Client: Which surface of the target, a FeoA family protein from Cellulomonas, does the minibinder cover?

Target: MDLSSVPTGAFARVLSVDLDEGPRVRLRELGVRPGGELRVTQRGAFGGLVVGVGADRFAVDASTAASIRVAPVVGPAAPAAGPTSPTGSPGGTP

Starting binder: PEEEIIRAAEERAEERLERLAREIKGMNPKDAQIVLFDFEQKVERKLRRMARQFRRQGKPQLARQIEKILKKMEKKSQKFFKKILLDL

Predicted structure:
């Protein structure tokens, strides 16, 4: 998946940065590199994102976000996903 | 007329972006990105609200004009973001 698909508030781990050398080097200096972890803190009107890497925050536009391949991080706190029902009712038939 | 309201909104958005572009030249690039991002959210929200109002009035032609303005603003903003990214 790409960074633009990561829900607001979620963490993601960078798999690759599929950009030209200039932007790629800049993002690496900010901690956006394969193996790096980032958090999507805000989503913009035109598909851009504000990301957090440690204590730093910066924004990327939609095309840049689409070029950053990530895996979702299953964080310790995903309570909104926890209360969702499984496919079947655990209590049996109604 | 309503088309003049749309043009005025576009001019205000462009003037704000030009002022912002001058302001961000003296900023830390990370701060410049955040300010530009906030501008995007504000201008998109305002213009989409106008488009929804025109569609409710049965005036989808005017809503489409606003959507063209949004595409123009998106392109201008992306250009600034990419330039700022190289300066980070």

Consultant: Its second and third helices lie across target strands that include Q42 to A45 and D56 to V60, the loop bearing F46, and a helix carrying P23 and R26. All structures and binding effects here are computed, and only experiments could confirm them. Each step edits the parent, the best design so far, and is judged against it.

Client: What does E74L do? Binder E74 rests against target F46.

Consultant: It is expected to hurt, and no reliable bound arrangement emerges. Leucine might seem a natural partner for a ring, but glutamate may offer both a short greasy stem and a tip suited to water.

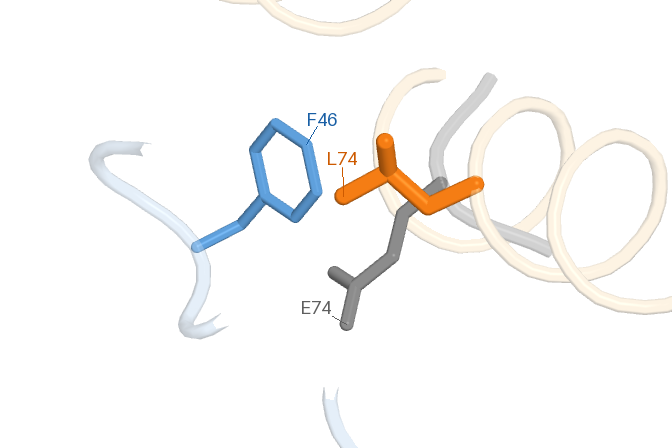
E74L beside target F46, with the old side chain gray, the new one orange and target residues blue. Dashes in these pictures mark polar contacts in a single prediction; the discussion ignores those that don't recur across predictions.

Client: What about F37A/E40D/Q41E/F81N? On the target, F37 covers Q42 to G44, G48 to V50 and A59, while E40 meets F46. Q41 touches G44 and hydrogen-bonds to the R43 backbone, and F81 lies on A59 and D61.

Consultant: The set is computed to be unfavorable, leaving the binder's placement uncertain. Losing two aromatic rings plausibly removes much of the packing, though no single edit can be blamed.

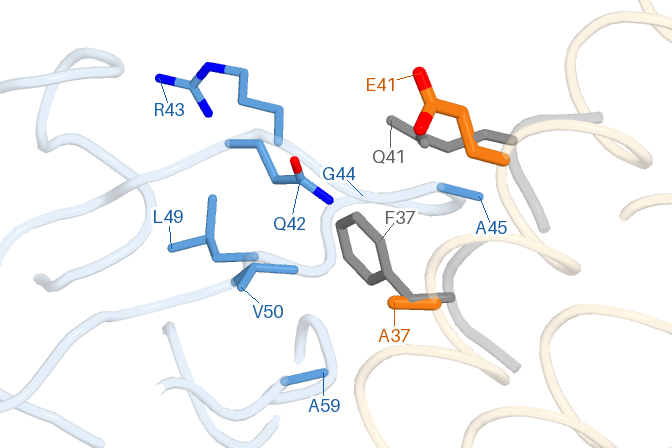
F37A and Q41E with target Q42 to A45, L49, V50 and A59.

Client: And P29V, in the second helix? That proline has no consistent target contact.

Consultant: It is expected to help greatly, and it joins the parent. Valine only grazes target R26 and L30. Binder K30 gains target F58, F81 gains V60 and Q41 bonds to the A45 backbone, while L88 loses L30. Replacing a rigid proline may let the helix settle better.

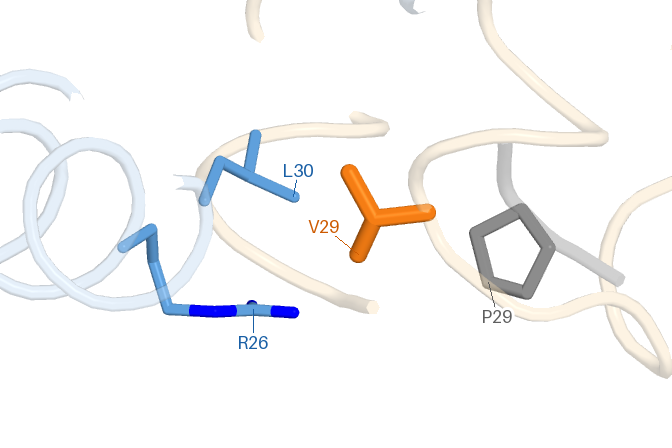
P29V with target R26 and L30.

Client: How does R19K/I34F/F81N/L86A fare? Binder R19 has no lasting contact, I34 sits on target V50 and F58, F81 on A59 to D61, and L86 on P23.

Consultant: It is computed to be strongly unfavorable. K19 stays uninvolved and F34 adds target R57, but N81 keeps only D61 and A86 hardly reaches P23. Binder K82 also loses its salt bridge to D61. Thinner packing along the third helix is a likely cause.

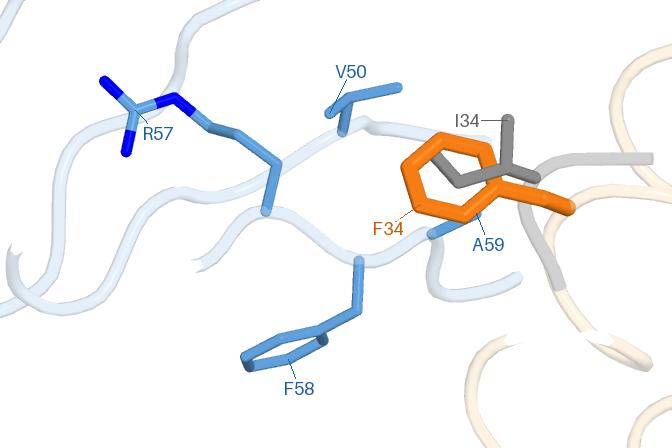
I34F with target V50 and R57 to A59.

Client: Take F37H alone. The phenylalanine spans target Q42 to G44, L49, V50 and A59.

Consultant: This is expected to hurt badly. Histidine hydrogen-bonds to target Q42 but packs only against V50. A smaller, polar ring apparently cannot replace broad nonpolar coverage.

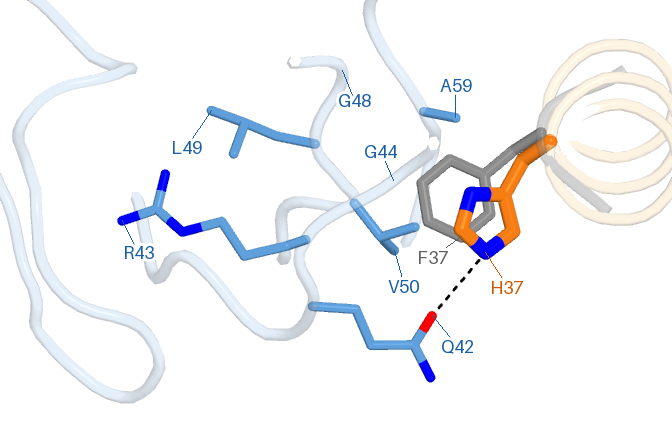
F37H with target Q42 to G44, G48 to V50 and A59.

Client: And F37Y, starting from the same phenylalanine and contacts?

Consultant: Also unfavorable in the computation, though less so. Tyrosine keeps much of the packing and hydrogen-bonds to target Q42 and the G44 backbone. Those bonds may not repay the cost of taking its hydroxyl out of water. Phenylalanine stays.

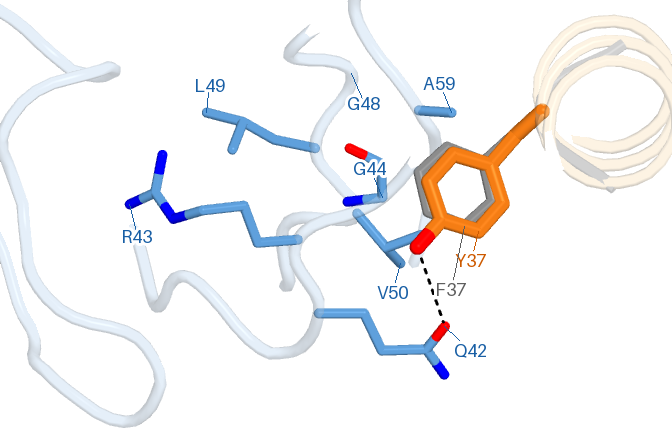
F37Y with target Q42 to G44, G48 to V50 and A59.

Client: What happens with K82R/L88N? Binder K82 forms a salt bridge with target D61 and a hydrogen bond with S63, and L88 has a backbone hydrogen bond to R26.

Consultant: The pair is expected to help, so both carry forward. N88 keeps the backbone bond, while R82 gives up lysine's bonds and merely brushes target L19, P23, S63 and T64. The contacts don't explain the gain, and either edit could be responsible.

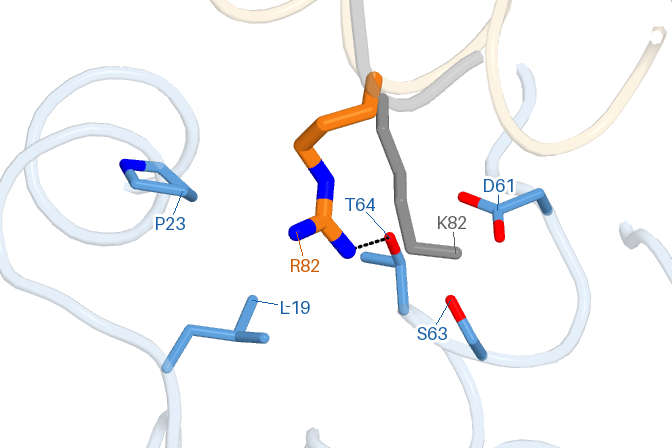
K82R with target L19, P23, D61, S63 and T64.

Client: What about L86A by itself? That leucine nestles against target G22 and P23.

Consultant: The edit is computed to be highly unfavorable. Alanine just skims target R26, and binder L85 loses its backbone hydrogen bond to that residue. Leucine's reach probably holds this end of the binder against the target helix.

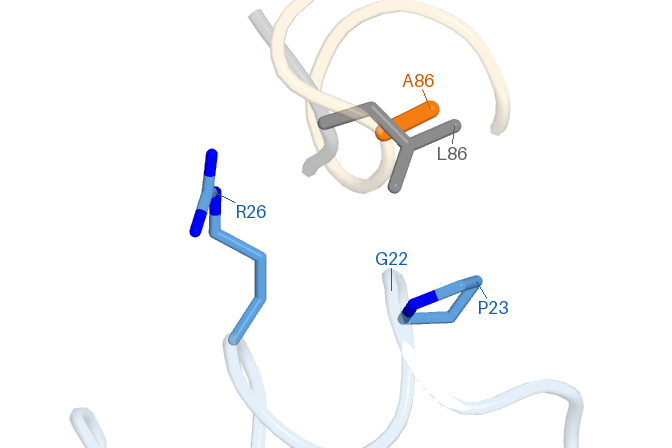
L86A with target G22, P23 and R26.

Client: Consider Q33D/L70F/E74R/L86P. Binder Q33 packs against target A59 and hydrogen-bonds to its backbone, L70 and E74 contact F46, and L86 covers G22 and P23.

Consultant: Together they are expected to hurt severely, with no trustworthy complex predicted. Aspartate is shorter than glutamine and lacks its hydrogen-bond donor, and proline can disrupt a helix. Either could contribute, as could the edits beside target F46.

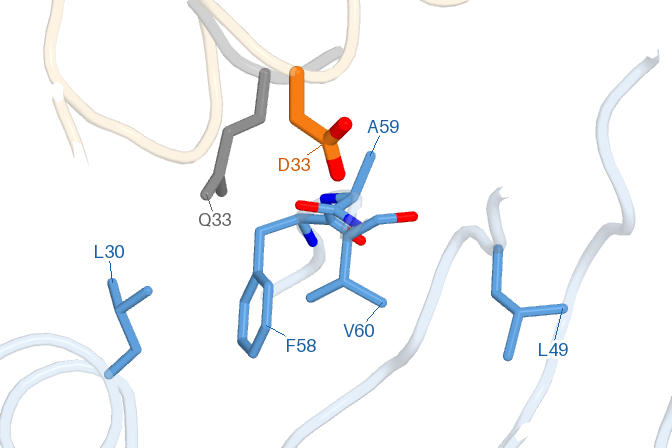
Q33D, overlaid on the parent's pose, with target L30, L49 and F58 to V60.

Client: And I34F/L86A? Binder I34 touches target V50 and F58, and L86 still meets G22 and P23.

Consultant: This is computed to be unfavorable, but less so than L86A alone. F34 extends to target R57, while A86 scarcely meets P23. Since both variants share a parent, the comparison suggests that the larger ring offsets some of the loss.

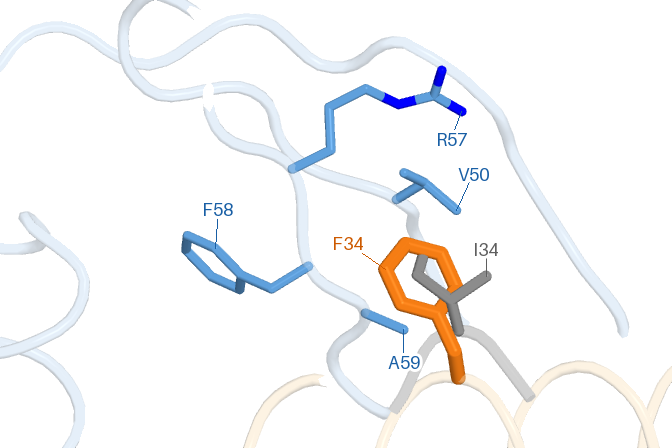
I34F with target V50 and R57 to A59.

Client: How about S77I/L86A? Binder S77 only grazes target F46, and L86 has the same partners as before.

Consultant: Expect it to hurt greatly. I77 still only grazes F46, and A86 has no stable contact. Isoleucine shows no sign here of making up for the missing leucine.

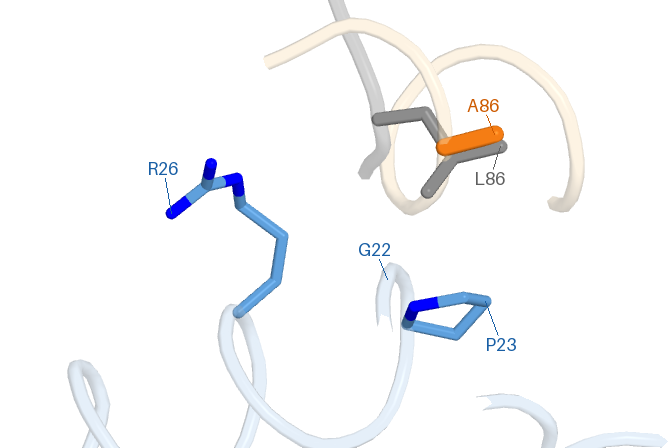
L86A with target G22, P23 and R26.

Client: What does Q78S do? The binder's glutamine lightly touches target D61 and A62.

Consultant: It is computed to be about neutral, so the parent stands. Serine hydrogen-bonds to D61, but such a bond may do little more than replace one to water.

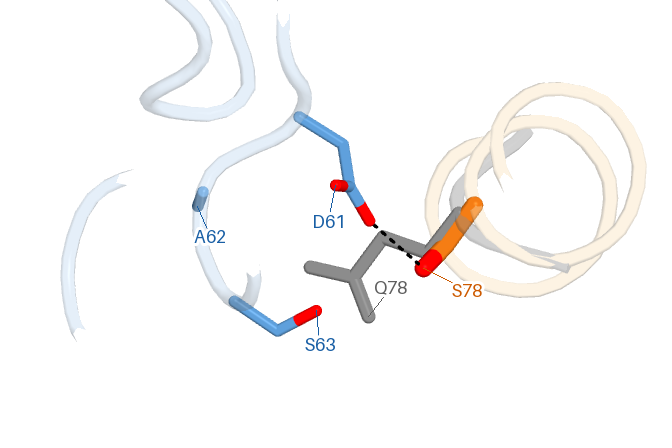
Q78S with target D61, A62 and S63.

Client: Next is I34F/E40A/L70M/S77I. Binder I34 lies on target V50 and F58, E40 and L70 rest on F46, and S77 just reaches it.

Consultant: The combination is computed to be favorable and becomes the parent. F34 adds target R57, and A40, M70 and I77 all pack against F46. A more nonpolar cradle for that ring may contribute. The earlier comparison supports F34, but the shares of the gain are unresolved.

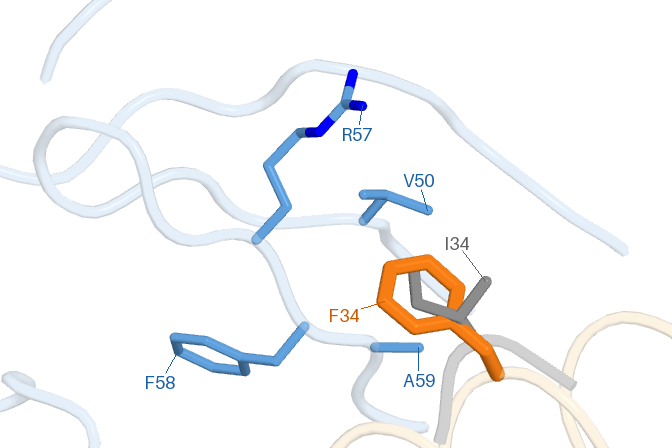
I34F with target V50 and R57 to A59.

Client: And A40Y? That binder alanine sits against target F46.

Consultant: It is expected to hurt substantially. Tyrosine still contacts F46, so the contacts alone don't show why. Its bulk may crowd a site that accepts alanine or a flexible glutamate.

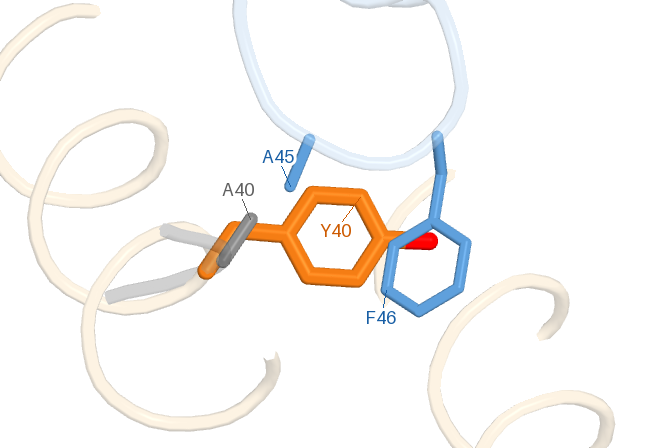
A40Y with target A45 and F46.

Client: What about F34N? The binder's ring covers target V50, R57 and F58.

Consultant: That is computed to be very unfavorable. Asparagine hydrogen-bonds to the target backbone at R57 and A59 and keeps F58, but loses V50. Binder F81 also loses target V60. As at binder position 37, polar bonds seem a poor trade for nonpolar packing.

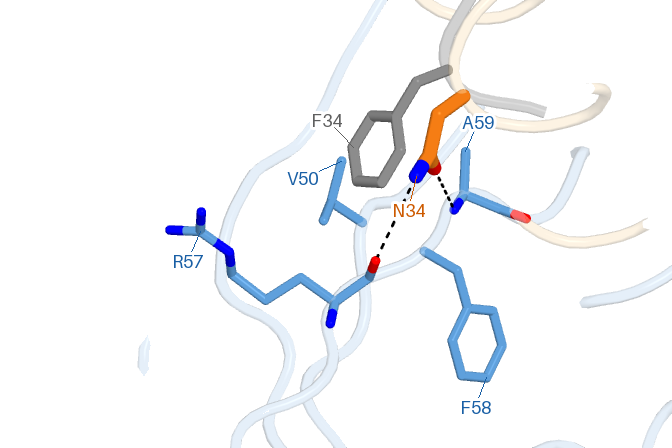
F34N with target V50 and R57 to A59.

Client: And A40K/V43L/R82E/I84T? Binder A40 contacts target F46 and V43 brushes it. R82 now packs on P23 and hydrogen-bonds to T64, while I84 grazes R26.

Consultant: These are expected to hurt greatly, and the bound arrangement becomes uncertain. Glutamate near target D61 could be repelled, and larger residues could crowd F46, but the four effects cannot be separated.

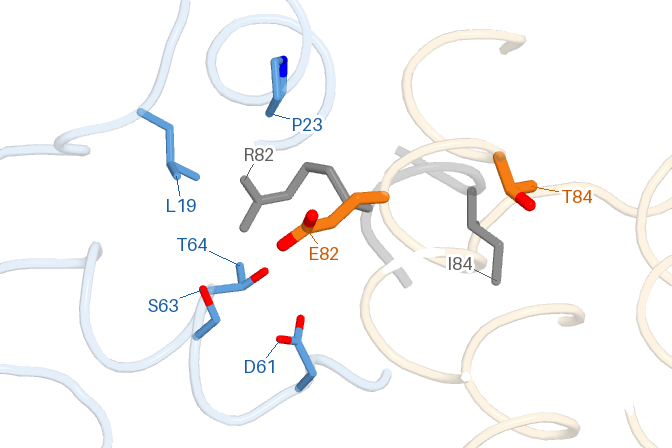
R82E and I84T, overlaid on the parent's pose, with target L19, P23, D61, S63 and T64.

Client: Which design comes out best overall?

Consultant: The one carrying P29V/I34F/E40A/L70M/S77I/K82R/L88N. It is computed to be far more favorable than the start, with a confidently predicted interface.

Its sequence: PEEEIIRAAEERAEERLERLAREIKGMNVKDAQFVLFDFAQKVERKLRRMARQFRRQGKPQLARQIEKIMKKMEKKIQKFFRKILLDN

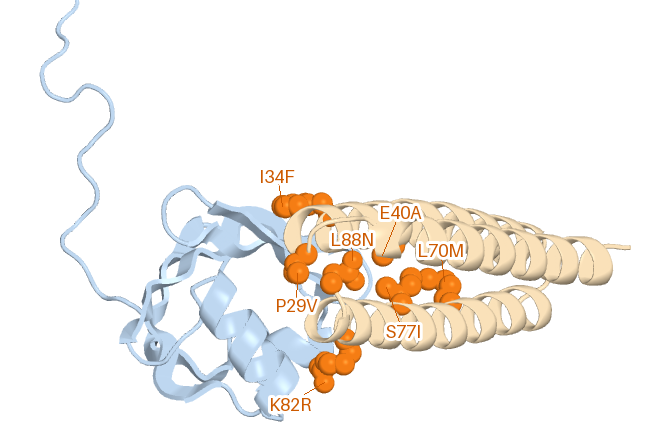
The whole final complex, with the target pale blue, the binder pale orange and side chains that differ from the start as orange spheres.

Client: So what does this target want from a binder?

Consultant: The predictions favor nonpolar packing in three areas. Over the target strands around V50, F58 and A59, they favor phenylalanine at binder positions 34 and 37. Binder F81 and the backbone bond from Q33 accompany these, though neither is tested alone. Around target F46, they favor a small residue at binder position 40 together with M70 and I77, while keeping E74. Against target G22 and P23, they favor leucine's reach at binder position 86, with L85 packing alongside.

At the edges, valine is preferred to proline at binder position 29, R82 and N88 are favored as a pair, and position 78 accepts glutamine or serine. The predictions argue against tyrosine at 40, leucine at 74, alanine at 86, and polar replacements at 34 or 37, even when those add hydrogen bonds.